Design review of a minibinder against a Corynebacterium oxidoreductase

The binder covered a largely hydrophobic surface on an NAD(P)-dependent oxidoreductase from Corynebacterium sp., made up of the first strand of the target sequence and the helices on either side of it. The starting design, a 68-residue minibinder, paired its own second strand with that strand and laid a helix on each flank. All structures and effects on binding described here came from computational prediction, and none was measured in a laboratory.

Target sequence: DIVVISVPGPRDGSSVQPIIDAHAALVPALAESPVAANTRFFIVGGAGATLTEDGTMLLDTPGFPEAYKPEAQSFAKILDLYKASPENLDWVMLAPAPEIGPGPAAASYDLGGDHPAGAAVTAGTFAVATLDELETPAHRRQRFTVADA

Starting binder: FNDPDIEEEPFPGDRKKKILESLENSKEKKVFVLSRAGDGTRLISIPMKSKNFREKLLKILVRVFSQL

The two are predicted to dock like this:
């Protein structure tokens, strides 16, 4: 089976702690369960936890919107939770580009590692990149990034 | 979705318990998509053997990712 988890944090001032807590409880439970042997976990990350060339998270750079910082910080913590998970847990995280919104899939896309792959990505492009990874796994137990080419 | 292969249900409860139960009770290989809809969390599923599986899963993912 495949489980795609796409639950962003609140941006209205509500606490992001429930989302962090949900992943913190989920990771050990999945790793201990027999289902982990037959299941891949695909987590949608956040652009704010991706890294600039010097290793600084985008959320820590000047000009990052304050309203998005709590959610971005939660995805940084969530990434750490999955990185610390038992090695039998088959997880992968795809973080969008900093500008994400509705739109048709681009004709092509770029992938990155821990750095943004570009400035923007549409929901359509993000969906195609997700399908491609699920059909032909190229990443395991790591975060990667995508942007419209 | 208006598609007999796609199931969608509210998911307001404990994500750990619901995800484990869905995986343990699954009689065939499926993709499960956990997403936020404005009033709560939803669980969407589609069997991997579904006719036009790629096209159907793409539609699910586009809807889910348009809400990000």
């Amino acid at each position: 089976d495949i489980v795609v988890i796409s639950v962003p944090g609140p941006r209205d001032g509500s606490s992001v702690q429930p989302i962090i807590d949900a992943h913190a409880a989920l990771v050990p439970a999945l790793a201990e369960s027999p289902v982990a042997a037959n299941t891949r976990f695909f987590i949608v990350g956040g652009a704010g936890a991706t890294l600039t060339e010097d290793g600084t998270m985008l959320l820590d750079t000047p000009g990052f919107p304050e309203a998005y910082k709590p959610e971005a910080q939660s995805f940084a913590k969530i990434l750490d939770l999955y990185k610390a998970s038992p090695e039998n847990l088959d997880w992968v995280m795809l973080a969008p580009a900093p500008e994400i919104g509705p739109g048709p899939a681009a004709a092509s896309y770029d992938l990155g590692g821990d750095h943004p792959a570009g400035a923007a990505v549409t929901a359509g492009t993000f969906a195609v990149a997700t399908l491609d990874e699920l059909e032909t796994p190229a990443h395991r137990r790591q975060r990667f990034t995508v942007a419209d080419a | 979705f208006n598609d007999p292969d796609i199931e969608e249900e509210p998911f307001p409860g404990d994500r750990k318990k619901k995800i484990l139960e869905s995986l343990e009770n699954s009689k065939e290989k499926k993709v499960f998509v956990l997403s936020r809809a404005g009033d709560g969390t939803r669980l969407i599923s589609i069997p991997m053997k579904s006719k036009n599986f790629r096209e159907k899963l793409l539609k699910i993912l586009v809807r889910v990712f348009s809400q990000l």

Each trial made one mutation in the running best binder and was compared with it.

Trial 1. E28Y placed an aromatic ring in a binder loop, where the glutamate had only grazed target D1. Predicted binding was about the same, and the mutation was not kept. The tyrosine made equally little contact with D1, so the position probably lay too far out for either side chain to matter.

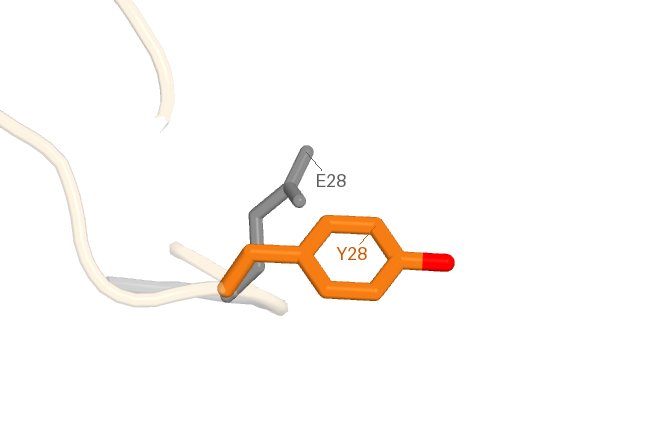
E28Y is shown with the old side chain in gray and the new one in orange, with no target residue (blue in close-ups) near enough to be drawn. Throughout, dashed lines are the polar contacts of just the one model drawn; only those that persist from model to model count as bonds in the text.

Trial 2. L61Y enlarged a leucine in the binder's second helix that rested against target A127, T130 and L131. The mutation was expected to reduce affinity and was dropped. The tyrosine held those contacts and reached target V4, but binder L58 lost target L131, binder L34 lost target V7, and binder I19 shifted from target L26 to V3. The ring may have been too bulky to fit without disturbing the packing elsewhere.

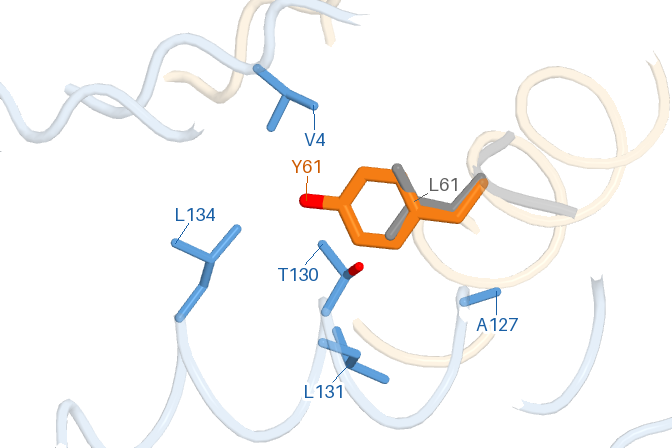
L61Y is shown with target V4, A127, T130, L131 and L134.

Trial 3. M48Q put a polar amide in place of a binder loop methionine that lay against target D1 and I2. By the model, the variant was about as likely to bind as the running best, which stayed in place. The glutamine only brushed those two residues, suggesting that the methionine's packing there contributed little.

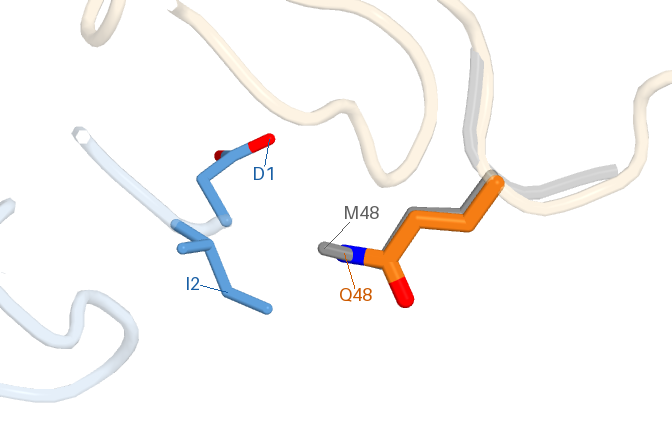
M48Q is shown beside target D1 and I2.

Trial 4. F65R introduced a charge into the binder's second helix, where the phenylalanine sat among target V44, A123, F126, A127 and T130. Predicted binding was weaker, so the phenylalanine stayed. The arginine retained only A123 and F126, and binder L68 lost target V44, although binder R36 and V62 gained contact with target P8 and A127, respectively. A flexible, charged side chain was probably a poor substitute for a flat ring in this mostly nonpolar pocket.

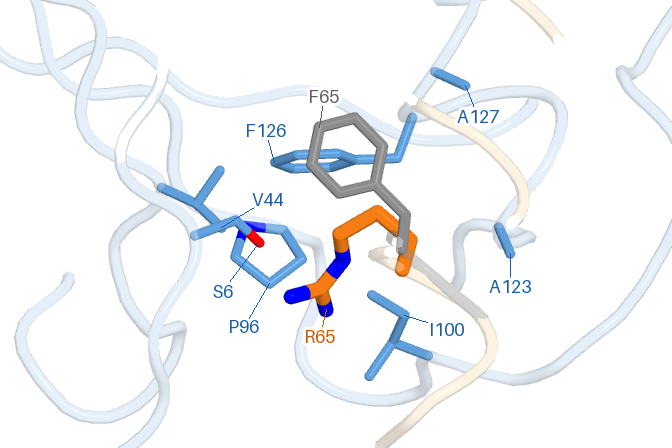
F65R is shown among target residues including V44, A123, F126 and A127.

Trial 5. L68V shortened the binder's last residue, which nestled against target P8, V44 and I100. The model made this variant less likely to bind, and it was set aside. The valine had no stable contact with the target, and binder R36 traded its hydrogen bond to the backbone of target P8 for packing against that residue. Leucine's extra length seemed necessary to reach this hydrophobic patch.

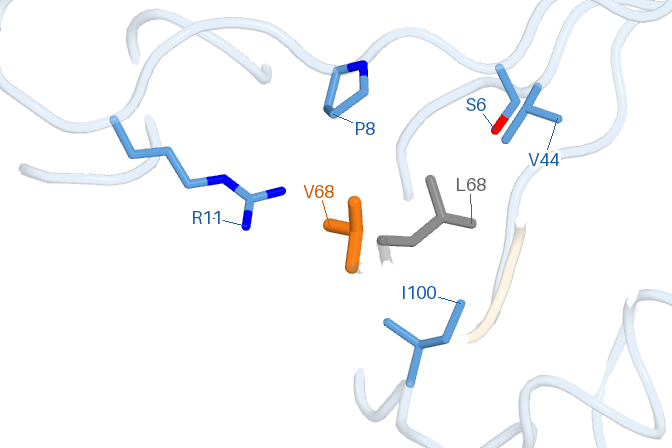
L68V is shown with target S6, P8, R11, V44 and I100.

Trial 6. L20I moved the side-chain branch of a leucine in the binder's first helix that touched target L30. Expected affinity was essentially unchanged, and the leucine was retained. The isoleucine touched target A29 as well as L30. Either hydrophobic isomer appeared to suit this helical surface, and the added contact brought no evident benefit.

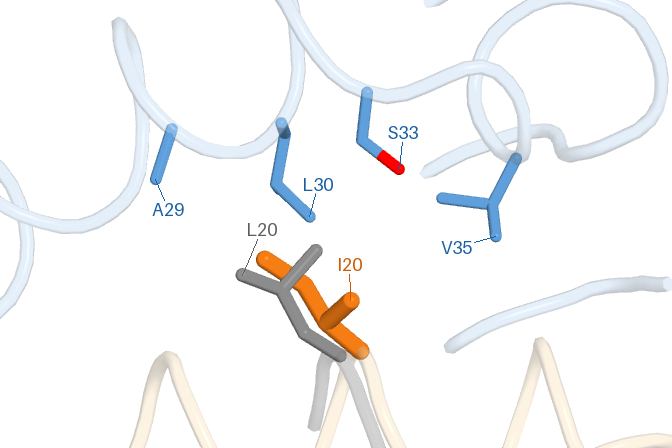
L20I is shown with target A29, L30, S33 and V35.

Trial 7. F65Y added a hydroxyl to the second-helix ring that lay among target V44, A123, F126, A127 and T130. Predicted binding held steady, leaving the running best as it was. The tyrosine preserved all those contacts and formed a hydrogen bond to T130, while binder L68 lost target V44. Set beside the arginine result, this suggested that the ring did the useful work. The hydrogen bond may only have offset the lost packing or the cost of taking a hydroxyl out of water.

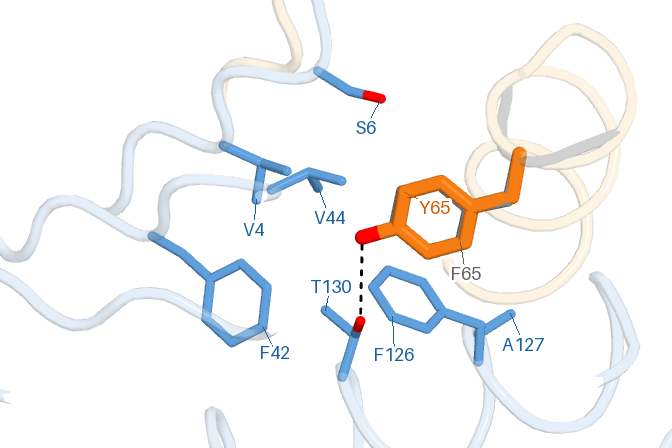
F65Y is shown with target residues including V44, F126, A127 and T130.

Trial 8. L58I reshaped a residue of the binder's second helix that leaned on target A127, V128 and L131. The mutation was expected neither to enhance nor to reduce affinity, and it was not adopted. The isoleucine met the same residues. Elsewhere, binder S66 gained contact with target P102, and binder R54 stopped packing against target E135. This patch apparently accepted either branching pattern in an aliphatic side chain of this size.

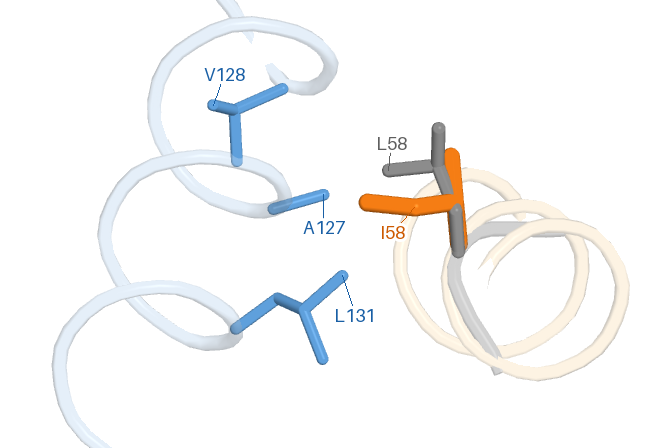
L58I is shown against target A127, V128 and L131.

Trial 9. V33N put an amide in the binder's second strand, where the valine lay against target V4. Predicted binding was much weaker, and the mutation was discarded. The asparagine lost V4 and only skimmed target V7. Binder L23 and F32 also lost their packing against target D1, as did binder V31 against target I2. Valine favors strands and buries readily, whereas asparagine does neither well, so the change probably unsettled the paired strands at the center of the interface.

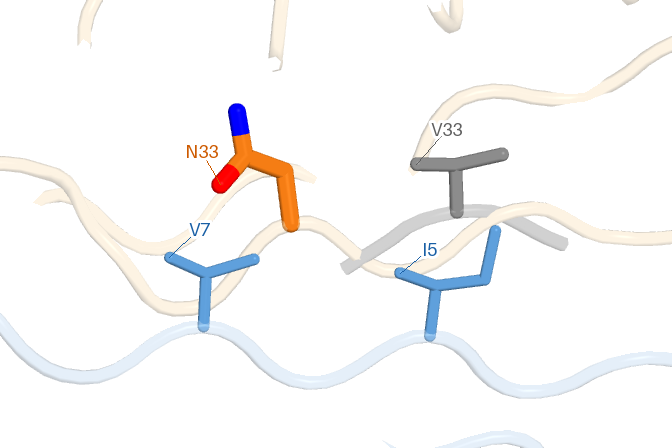
V33N is shown with target I5 and V7, with the old binder laid onto the new pose.

Trial 10. M48F substituted a ring for the binder loop methionine that contacted target D1 and I2. The modelled likelihood of binding hardly moved, so the methionine remained. The phenylalanine packed against I2 alone, and binder F65 picked up target S6. With methionine, glutamine and phenylalanine all faring alike, this position seemed to have little preference.

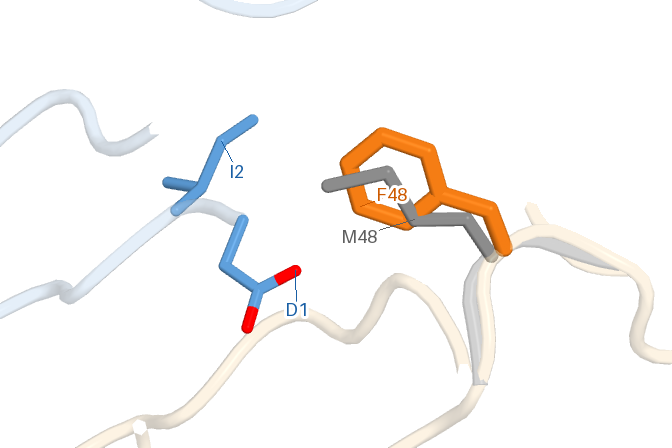
M48F is shown beside target D1 and I2.

Trial 11. S35Y enlarged a serine in the binder's second strand that made only glancing contact with target S6 and V7. The mutation was expected to enhance affinity, and the variant became the running best. The tyrosine's contact with those residues was still marginal, and the only addition was binder R36 packing against target P8. The contacts did not clearly explain the gain, though tyrosine's preference for strands may have steadied this segment.

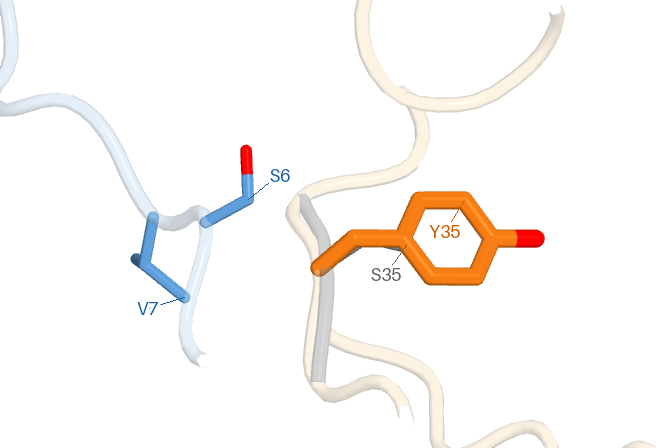
S35Y is shown with target S6 and V7.

Trial 12. T41Y changed a threonine in the binder's third strand that scarcely reached target V7. Predicted binding was stronger, and the mutation was carried forward with S35Y. The new ring packed against V7, and binder Y35 settled onto target S6, while binder L34 and R36 lost their packing against target V7 and P8, respectively. The longer side chain probably spanned a gap that threonine could not, letting the third strand cover a hydrophobic loop residue.

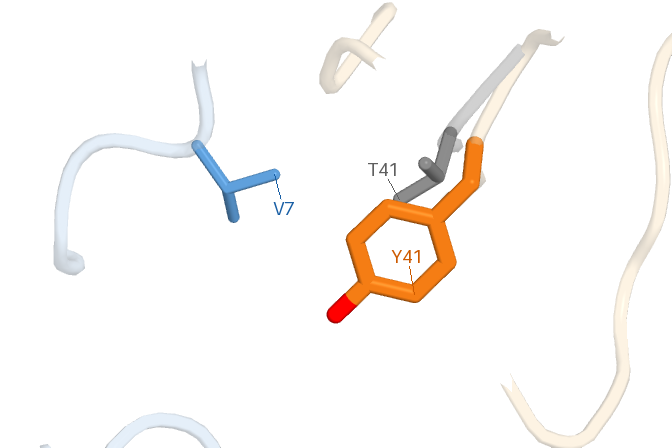
T41Y is shown next to target V7.

Trial 13. F32L removed the ring from a residue in the binder's second strand that packed against target D1 and V3 and made backbone hydrogen bonds with target I2 and V4. By the model, the variant was less likely to bind, and it went no further. The leucine kept the hydrogen bonds and V3 but lost D1. Binder L23 also lost target F41, although binder L34 regained target V7. Since the strand pairing survived, the cost likely came from leucine filling the space less fully.

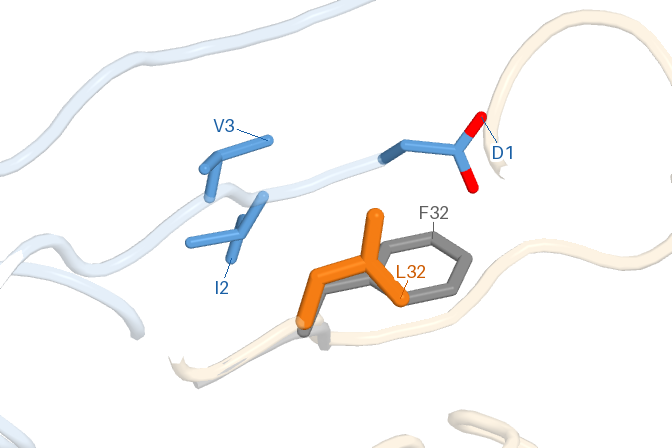
F32L is shown with target D1, I2 and V3.

Trial 14. L23M put an unbranched side chain in the binder's first helix, where the leucine fitted among target D1, V3, V35, T39 and F41. The mutation was expected to reduce affinity sharply and was rejected. The methionine still touched V3, V35 and T39 but lost D1 and F41. Leucine's compact, branched shape may have suited this pocket better than a flexible chain did, although the lost contacts hardly accounted for so large an effect.

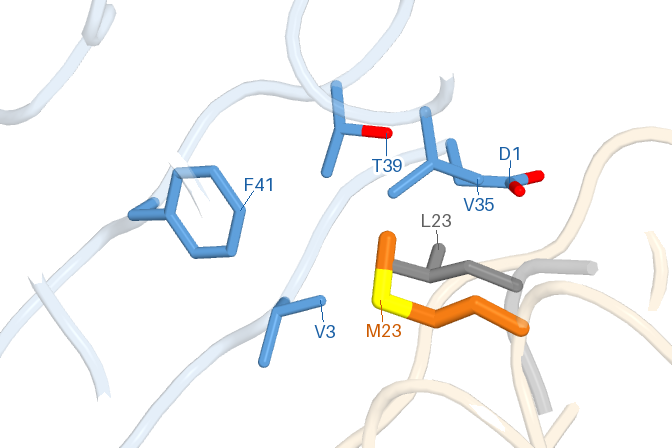
L23M is shown among target D1, V3, V35, T39 and F41.

Trial 15. E28S trimmed the binder loop glutamate that lay just within reach of target D1. There was no appreciable change in predicted binding, and the running best stood. The serine likewise only grazed D1. Together with the tyrosine result, this implied that neither size nor charge counted for much here.

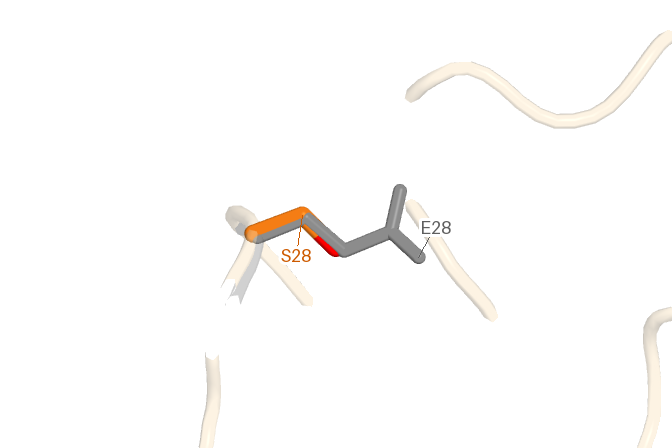
E28S is shown with no target residue close enough to be drawn.

Trial 16. R15F replaced an arginine in the binder's first helix that, in the running best, only brushed target V7, P18, I19, A22 and H23. The variant was more likely to bind, by the model, and took over as the running best. The phenylalanine packed against V7 and A22. Elsewhere, binder L23 gained target A36 but lost target V3 and F41, binder F65 gained target S6, and binder L20 lost target L30. A nonpolar ring probably matched the valine and alanine better than a mobile, charged side chain had.

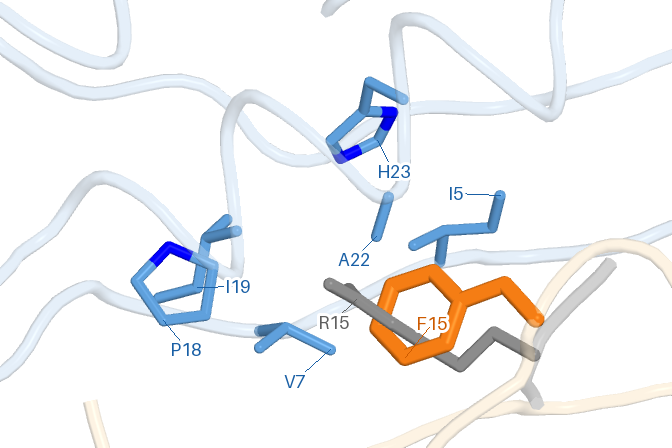
R15F is shown with target I5, V7, P18, I19, A22 and H23.

Trial 17. K29M removed the charge from a binder loop residue that made faint contact with target D1. Expected affinity stayed about level, and the mutation was left out. The methionine did pack against D1, but a nonpolar contact with a charged residue at the rim of the site presumably offered little.

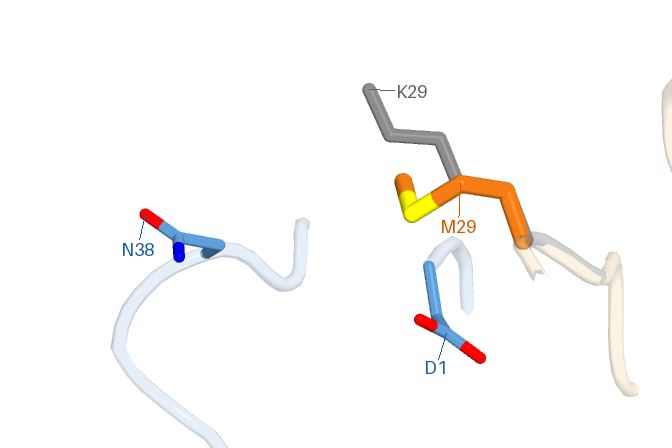
K29M is shown with target D1 and N38.

Trial 18. R36P placed a proline in the binder's second strand, where the arginine by then only skirted target S6, V7 and P8. Predicted binding was much as before, so the arginine was kept. The proline packed against V7 and P8, while binder Y35 lost its packing against target S6. The gain and the loss may have cancelled out.

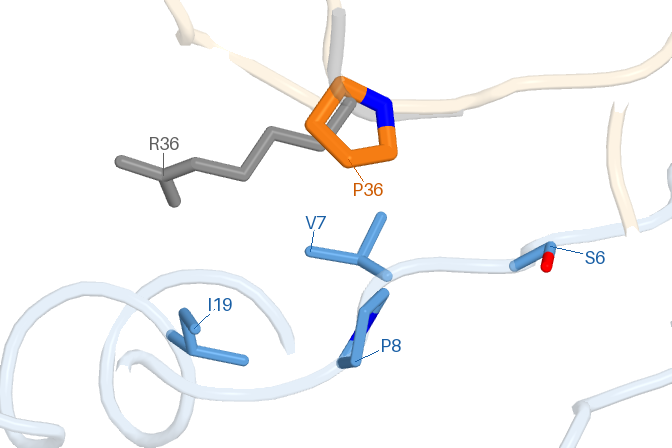
R36P is shown with target S6, V7, P8 and I19.

The best design overall was R15F/S35Y/T41Y, reached in trial 16. Its predicted binding was much stronger than that of the starting design, and its interface was modelled with confidence.

Final binder: FNDPDIEEEPFPGDFKKKILESLENSKEKKVFVLYRAGDGYRLISIPMKSKNFREKLLKILVRVFSQL

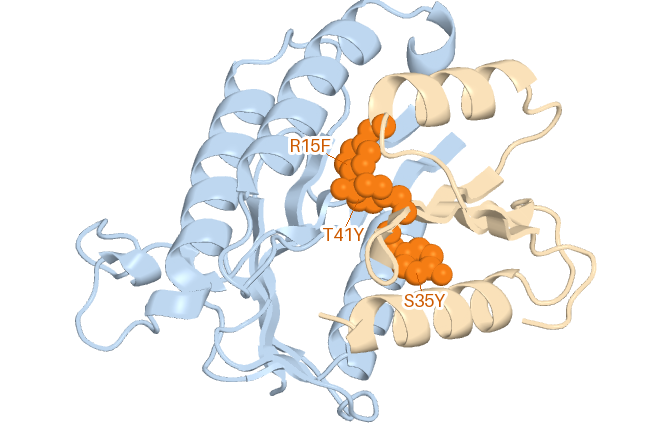
The whole final complex is shown with the target in pale blue, the binder in pale orange and the side chains changed by R15F/S35Y/T41Y as orange spheres.

The predictions favored a binder whose K30, F32 and L34 paired through the backbone with target I2, V4 and S6, with an aromatic ring at binder position 32 and a nonpolar, strand-forming valine at 33. On one flank, they favored leucine at binder position 23, against target V35 and T39. On the other, they favored leucine at binder positions 61 and 68, leucine or isoleucine at 58, and phenylalanine or tyrosine at 65. Binder R54 formed salt bridges with target D132 and E135, but their value was not tested.

The predicted gains all came from aromatic residues at binder positions 15, 35 and 41, around target S6, V7 and A22, where contact had been loose. The mutations tried at binder positions 20, 28, 29, 36 and 48 made little difference. In the binder, the predictions argued against a polar residue at 33 and methionine at 23 above all, and also against a charge at 65, more bulk at 61, and smaller side chains at 32 or 68.